Mutating a Minibinder Against Ribosomal Protein uL18

The surface covered by the binder ran from the target's N-terminal helix, where arginines flanked hydrophobic side chains, across an adjoining loop and onto a β-sheet. The target was large ribosomal subunit protein uL18 from Xanthomonas oryzae pv. oryzae, and the binder was a helical protein of 92 residues. Every structure and binding outcome here was computed, and none was measured.

Target sequence: MSINKNIARLRRAKSTRSHIRELGVARLSVLRTGQHLYAQVFTADGSKVIAAANTLQADVKDGLKNGKNSDAAVKVGKLIAERAKAAGIEKVAFDRSGYRYHGRIKALADAAREGGLQF

Starting binder: SDAEFFREIFRARTEVNKHFGIRAMLGEPLRRDIDRAIEGLNRLVDEGSEEGFEEFARHSRRVIRRLRERGEEEHARDLERARRNFLRILSA

Modelled complex:
Amino acid sequence: MSINKNIARLRRAKSTRSHIRELGVARLSVLRTGQHLYAQVFTADGSKVIAAANTLQADVKDGLKNGKNSDAAVKVGKLIAERAKAAGIEKVAFDRSGYRYHGRIKALADAAREGGLQF
Amino acid sequence: SDAEFFREIFRARTEVNKHFGIRAMLGEPLRRDIDRAIEGLNRLVDEGSEEGFEEFARHSRRVIRRLRERGEEEHARDLERARRNFLRILSA
Repeated sequence: MSINKNIARLRRAKSTRSHIRELGVARLSVLRTGQHLYAQVFTADGSKVIAAANTLQADVKDGLKNGKNSDAAVKVGKLIAERAKAAGIEKVAFDRSGYRYHGRIKALADAAREGGLQF
Repeated sequence: SDAEFFREIFRARTEVNKHFGIRAMLGEPLRRDIDRAIEGLNRLVDEGSEEGFEEFARHSRRVIRRLRERGEEEHARDLERARRNFLRILSA
């Protein structure tokens, strides 16, 4: 019952929601799992992935021996910046997803900034 | 109020898509279920689609189950928390 009411509410607000989506800033989000880093750039409303990079991809892993985690993070940061810019995104809001701003997370963010992302 | 509801549901949708979308990089068959869940969620939030809600509910549960089967308990807990919070706001 509440769900049906709220679905109808969402349906009625279609045009307003579309306008809000266009005004927001894209989001750079990170996830750390074990020894791997994932970075994604989302639209402001979170509906679409604009660009993505991670340490599992061949581009990042090529030339890395043991993956000092900071070196891999730098490669991911550079790669996400390249891919976001190729998609027309220069400005992002950085969402570190609760991680502290140091170590691998900082290395990724610094590299993304050096690659041209503004945040 | 309506403004409060839209702010909350937008934020909750963003959290779901963040956690689910990143995990799409873990490959098939997980990626297929994630893509369907995200598509359904976006249709629900953007269009008020009942079919979108059903797609989201079904495939997001599958994603969580598959992560647990792969031993990815931390990932499964994160997704489950985001999913539960979204559903709580939707049903409020």

Each variant was made from, and compared with, the best design so far, called the incumbent.

1. The first variant combined D to A at position 2 with K to W at position 18, both in the binder's first helix. D2 had formed a salt bridge with target R9, while K18 had paired with target D95 and touched S29 and F42. When both mutations were made, predicted binding stayed about level, and the starting design was retained. Both salt bridges vanished, but W18 lay against target R27, F42 and G46, so new packing may have offset the loss.

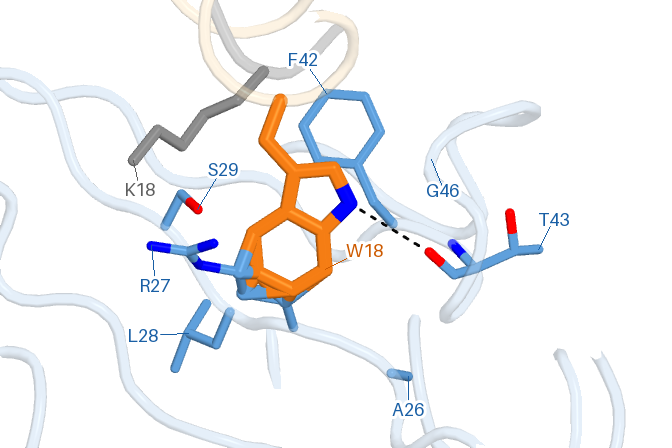
K to W at binder position 18 near target R27, F42 and G46, with the old side chain gray, the new one orange and target residues blue. The close-ups each come from a single predicted structure, whose polar contacts are dashed; some don't hold up in repeat predictions, and the text doesn't count them.

2. M to F at position 25 altered a loop residue that had rested on target Y38, Q40, A52, A53 and N54. The mutation was expected to raise affinity greatly, and this variant became the incumbent. F25 itself made no lasting contact, but binder D2 and F6 now reached target T16, and binder A3 reached target I20. The benefit was probably indirect: releasing the loop may have let the first helix settle against the target's helix.

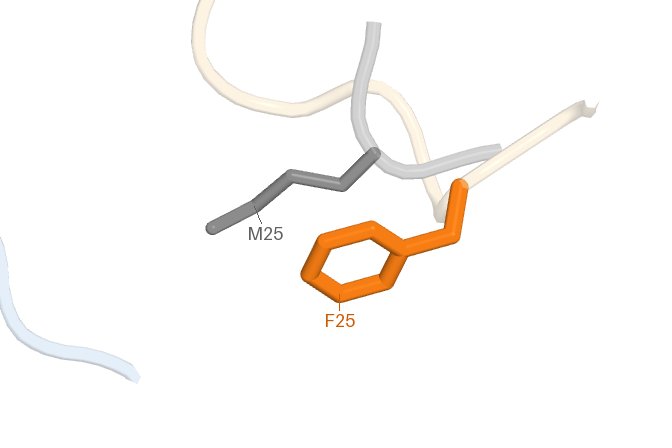
M to F at binder position 25, with the old binder laid onto the new pose and no target residue near enough to draw.

3. D to T at position 46 replaced a second-helix residue that had paired with target R21, made a backbone hydrogen bond to R17 and sat near the like-charged D45. Applied to the incumbent, it was predicted to be highly detrimental. T46 kept only the backbone bond, and the first helix's recently gained contacts with target T16 and I20 disappeared. The salt bridge apparently outweighed any repulsion between the two aspartates.

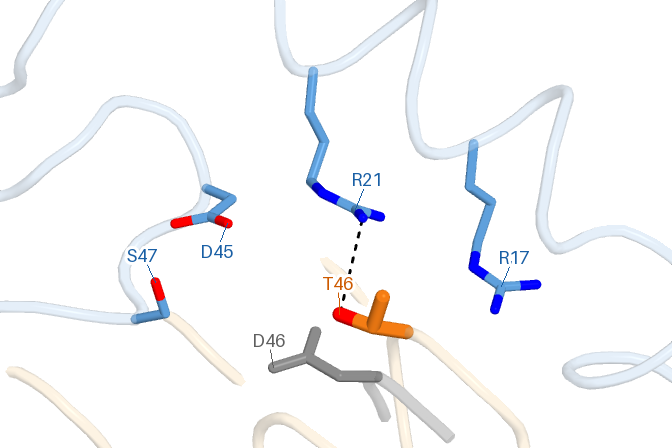
D to T at binder position 46, with target R17, R21 and D45.

4. F to D at position 10 accompanied L to H at position 90. In the first helix, F10 had contacted target R17, I20, R21 and D45; in the fourth, L90 had touched target I3 and bonded to N6 through its backbone. The computed effect on binding was strongly unfavorable. D10 paired with target R17 but left I20 and R21, while H90 traded target I3 for N4 and I7. Lost hydrophobic packing at either site could have been responsible.

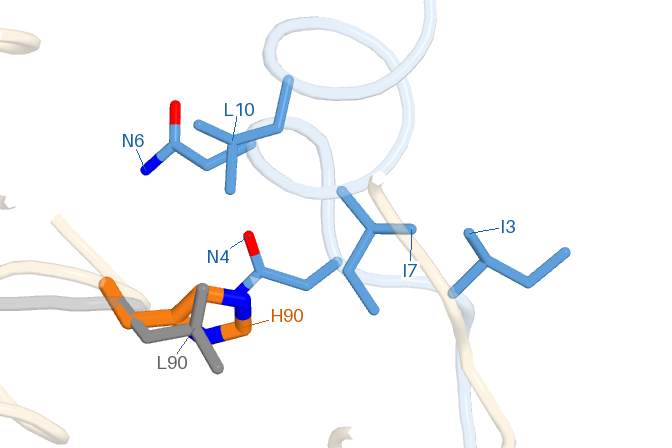
L to H at binder position 90, with target I3, N4, N6 and I7.

5. T to R at position 14 changed a first-helix residue that had leaned on target F42. With this mutation, modelled binding went down. R14 hydrogen-bonded to the backbone of target A44 but lay against R27, and the first helix again lost contacts with target T16 and I20. Repulsion between the arginines was a likely cause.

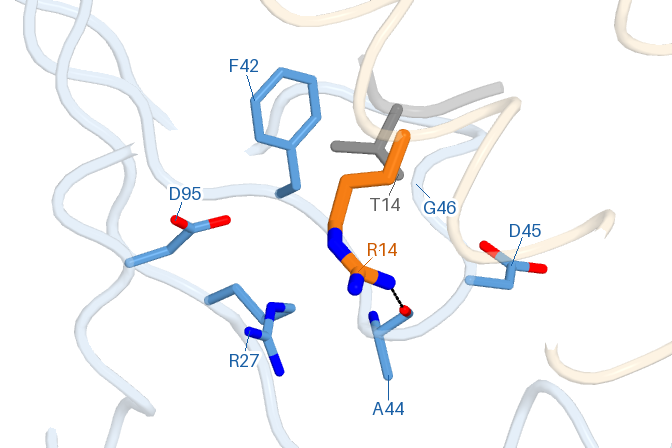
T to R at binder position 14, with target R27, F42 and A44.

6. F to Q at position 10 was paired with K to S at position 18. F10 had sat among target R17, I20, R21 and D45, while K18 had touched target F42 and hydrogen-bonded to Q40 and S97. The pair was expected to lower affinity sharply. The binder shifted, leaving Q10 without a stable partner and S18 bonded to target D95. Removing the ring may have unseated the helix, although the shorter residue at 18 could also have contributed.

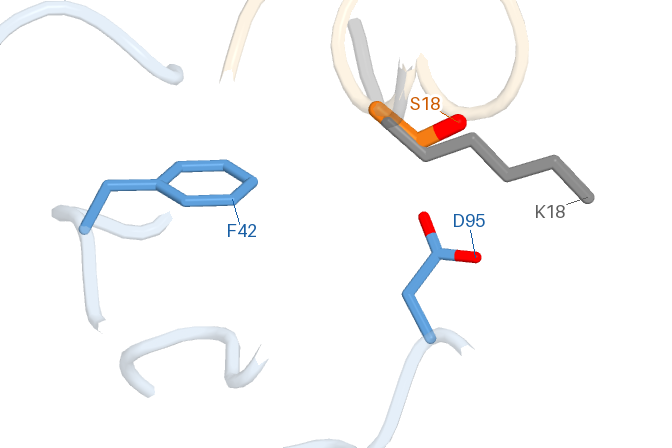
K to S at binder position 18, with target F42 and D95 and the old binder laid onto the new pose.

7. T to K at position 14 came with G to H at position 21, at the end of the first helix. T14 had contacted target F42, and G21 had only grazed target Q40. Together they were predicted to be very detrimental to binding. H21 gained hydrogen bonds to target Q40 and G46, but K14 lay beside target R27, and contacts with target T16 and I20 were lost. Charge repulsion was again plausible, though the histidine's share could not be separated.

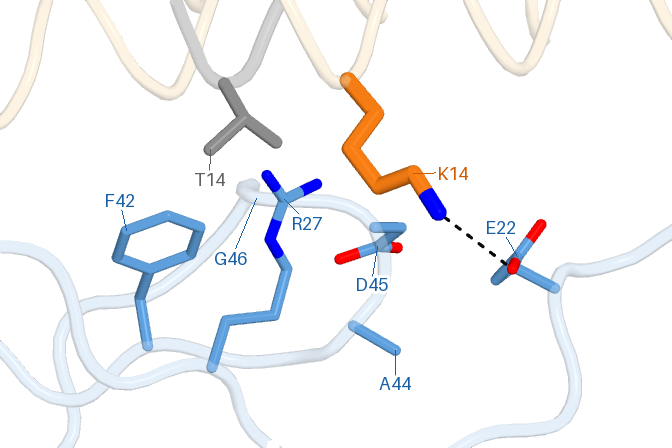
T to K at binder position 14, with target R27, A44 and D45.

8. R to Q at position 13 replaced a first-helix arginine that, although near target R21, had held D45 by a salt bridge and a bond to its backbone, and had covered G46 and S47. The predicted effect on binding was strongly unfavorable. Q13 retained only target S47, and binder F10 lost target R21. The arginine's charge and reach seemed to secure the helix to the target's loop.

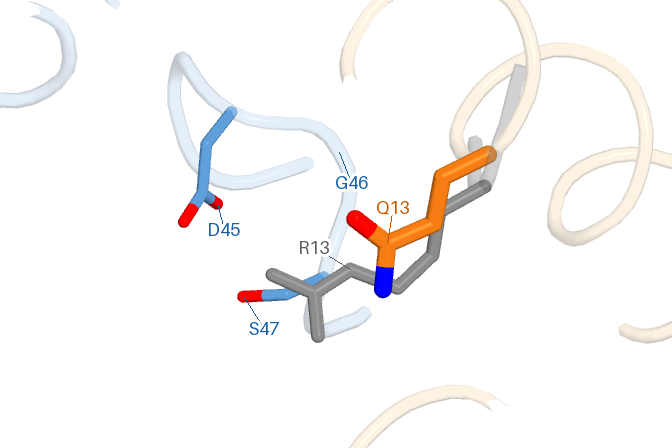
R to Q at binder position 13, with target D45, G46 and S47.

9. K to R at position 18 was combined with E to V at position 50. K18 had engaged target Q40, F42 and S97, whereas E50, in the third helix, had only brushed target I7 and R11. When both were made, predicted binding fell. R18 kept the lysine's partners and added target L31, and V50 remained peripheral. These local contacts did not explain the decline, though the first helix lost packing against target T16 and I20.

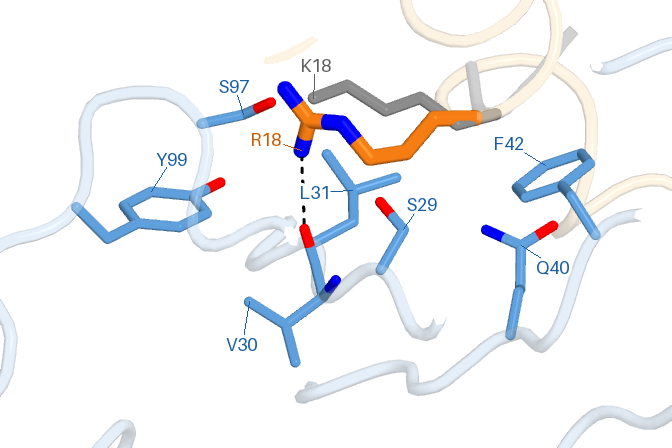
K to R at binder position 18, with target L31, Q40, F42 and S97.

10. T to Q at position 14 lengthened the side chain that had rested on target F42. The mutation was expected to raise affinity, and this variant became the incumbent. Q14 kept that contact, added packing with target R27 and G46, and hydrogen-bonded to R27 and D95. A neutral amide can both accept and donate hydrogen bonds, which probably suited these oppositely charged partners better than arginine or lysine had.

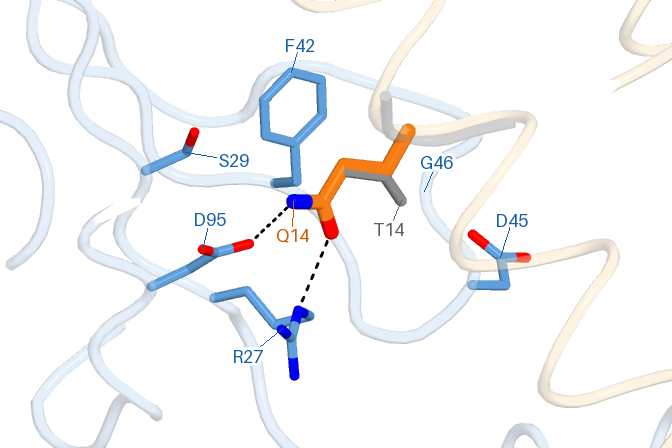
T to Q at binder position 14, with target R27, F42 and D95.

11. F to Y at position 10 added a hydroxyl to the ring lying among target R17, I20, R21 and D45. In the new incumbent, this was predicted to be severely detrimental to binding. Y10 touched only target L23 and D45. The site presumably could not accommodate the polar tip, so the ring left the target's helix.

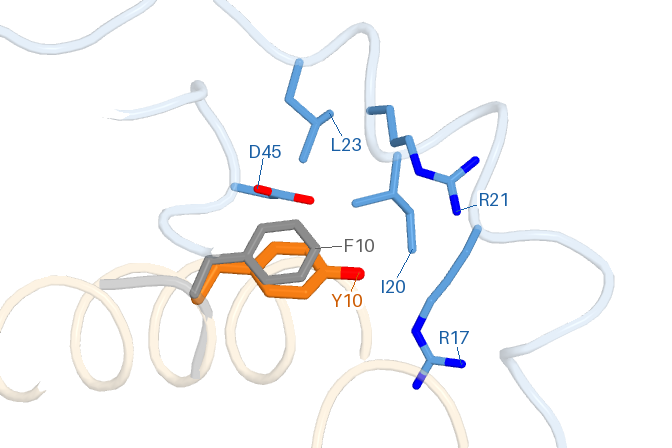
F to Y at binder position 10, with target R17, I20, R21, L23 and D45.

12. F to I at position 10 accompanied R to M at position 23. F10 had spanned target R17, I20, R21 and D45, while the loop residue R23 had no consistent partner. The modelled effect on binding was unfavorable. I10 reached only target D45, M23 stayed unengaged, and binder F6 exchanged target T16 and R17 for R9. Isoleucine was probably too short to replace the ring, although it was not tested alone.

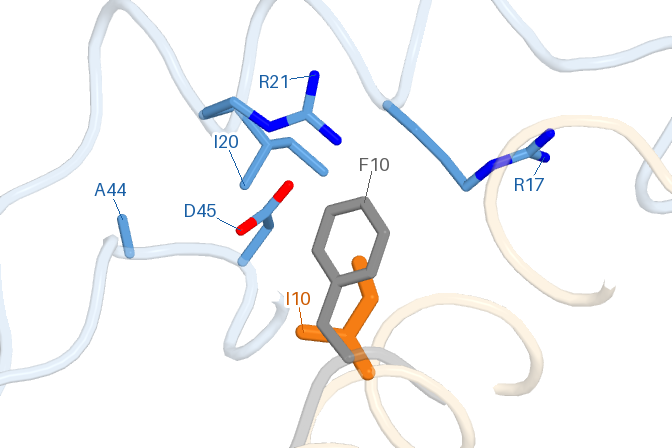
F to I at binder position 10, with target R17, I20, R21 and D45.

13. L to V at position 44 shortened a second-helix residue that had touched target I7 and L10. With this mutation, predicted binding stayed roughly where it was, and the incumbent stood. V44 kept target I7 but lost L10, suggesting that the latter contact was dispensable here.

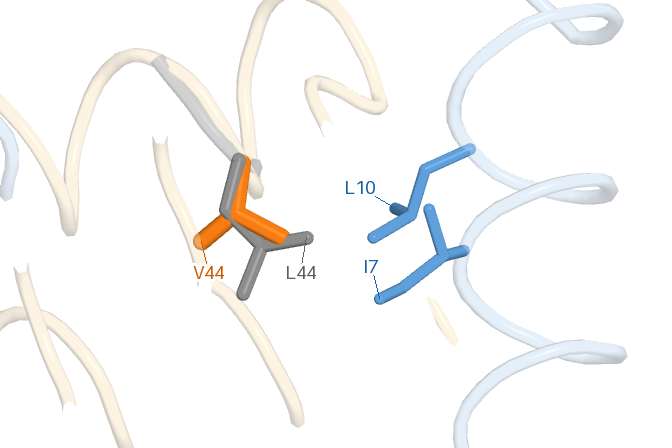
L to V at binder position 44, with target I7 and L10.

14. F to Y at position 6 modified a first-helix ring that had lain along target L10, A13, T16, R17 and I20. The mutation was expected to lower affinity. Y6 kept all of these except target T16. That loss, or the cost of partly burying a hydroxyl, may have accounted for the decline.

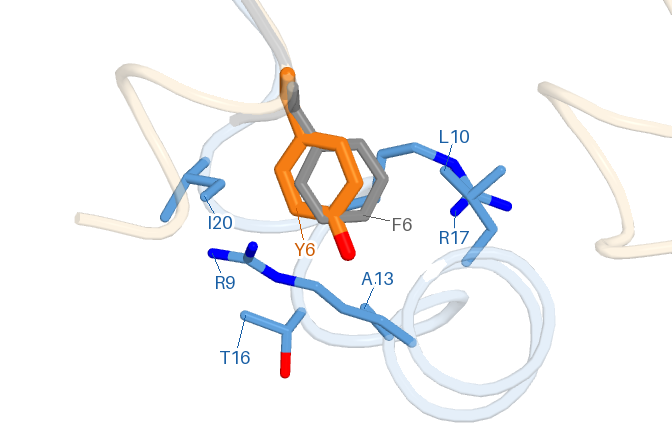
F to Y at binder position 6, with target L10, A13, T16, R17 and I20.

15. D to Q at position 2 neutralized a residue that had paired with target R9 and touched T16. Applied to the incumbent, it was predicted to be about neutral for binding and was not carried forward. Q2 touched both partners and hydrogen-bonded to target R9, which apparently compensated for the salt bridge.

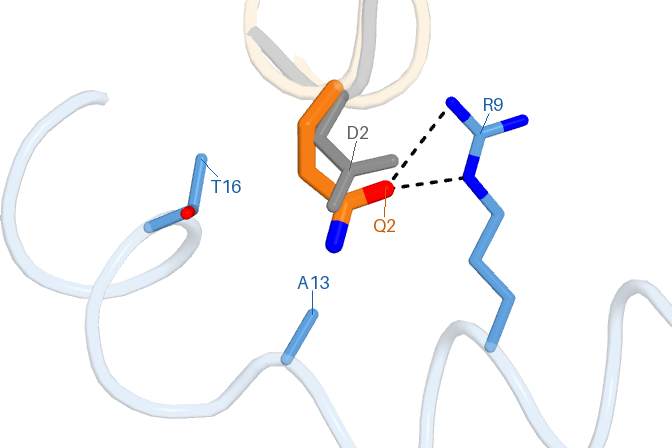
D to Q at binder position 2, with target R9, A13 and T16.

16. N to S at position 42 was paired with L to I at position 44, both in the second helix. N42 had packed against target S47 and bonded to its backbone, and L44 had touched target I7 and L10. The computed effect on binding was strongly unfavorable. S42 lost its hold, I44 merely grazed target L10, and binder S91 no longer bonded to target S2. Since valine had been tolerated at 44, the likelier causes were the lost contacts with target S47, I7 or both.

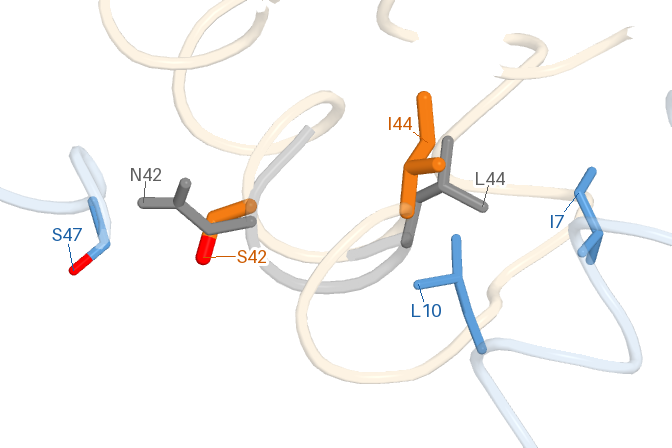
N to S at binder position 42 and L to I at position 44, with target I7, L10 and S47.

17. F to L at position 6 came with I to V at position 22. F6 had covered target L10, A13, T16, R17 and I20, and the loop residue I22 had touched target L31 and Y38. When both were made, predicted binding went up, and this variant became the incumbent. L6 gave up only target L10, and V22 kept only target Y38. Binder V45 gained a backbone bond to target R17, while binder F10 lost target R21. Smaller side chains may have eased the fit, but the contacts gave no clear explanation, and neither mutation could be credited alone.

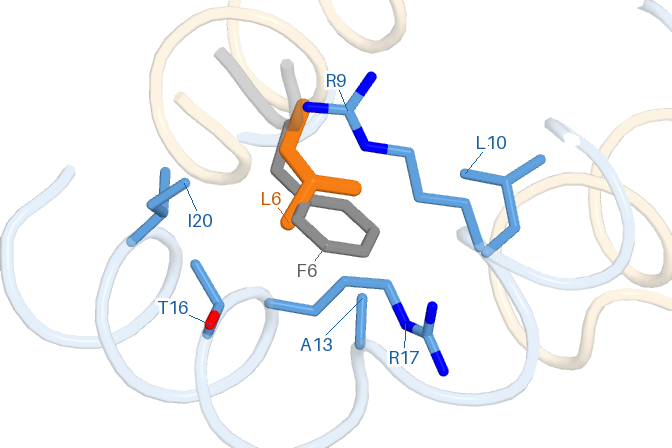
F to L at binder position 6, with target A13, T16, R17 and I20.

The best design overall carried F to L at position 6, T to Q at position 14, I to V at position 22 and M to F at position 25. It was predicted to bind far better than the starting design, and its interface was modelled with confidence.

Final binder: SDAEFLREIFRARQEVNKHFGVRAFLGEPLRRDIDRAIEGLNRLVDEGSEEGFEEFARHSRRVIRRLRERGEEEHARDLERARRNFLRILSA

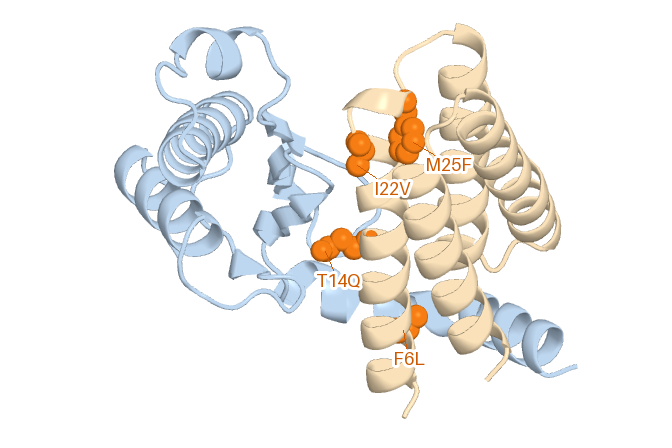
The final complex, with the target pale blue, the binder pale orange and side chains that differ from the start as orange spheres.

The predictions favored a first helix seated against the target's N-terminal helix, since most weaker variants lost some contact with target T16 or I20. Binder position 10 did best with phenylalanine, and position 6 with a nonpolar side chain such as leucine or phenylalanine. Position 13 favored arginine facing target D45, and position 14 a neutral glutamine bridging target R27 and D95. In the second helix, the preferred designs kept aspartate at 46 opposite target R21 and, on less direct evidence, asparagine at 42 against target S47 and an aliphatic residue at 44 reaching target I7. Position 2 was tolerant, and phenylalanine at 25 helped without steadily touching the target.

The predictions argued against tyrosine at binder positions 6 and 10, smaller or polar residues at 10, a positive charge at 14, and removal of the charges at 13 and 46.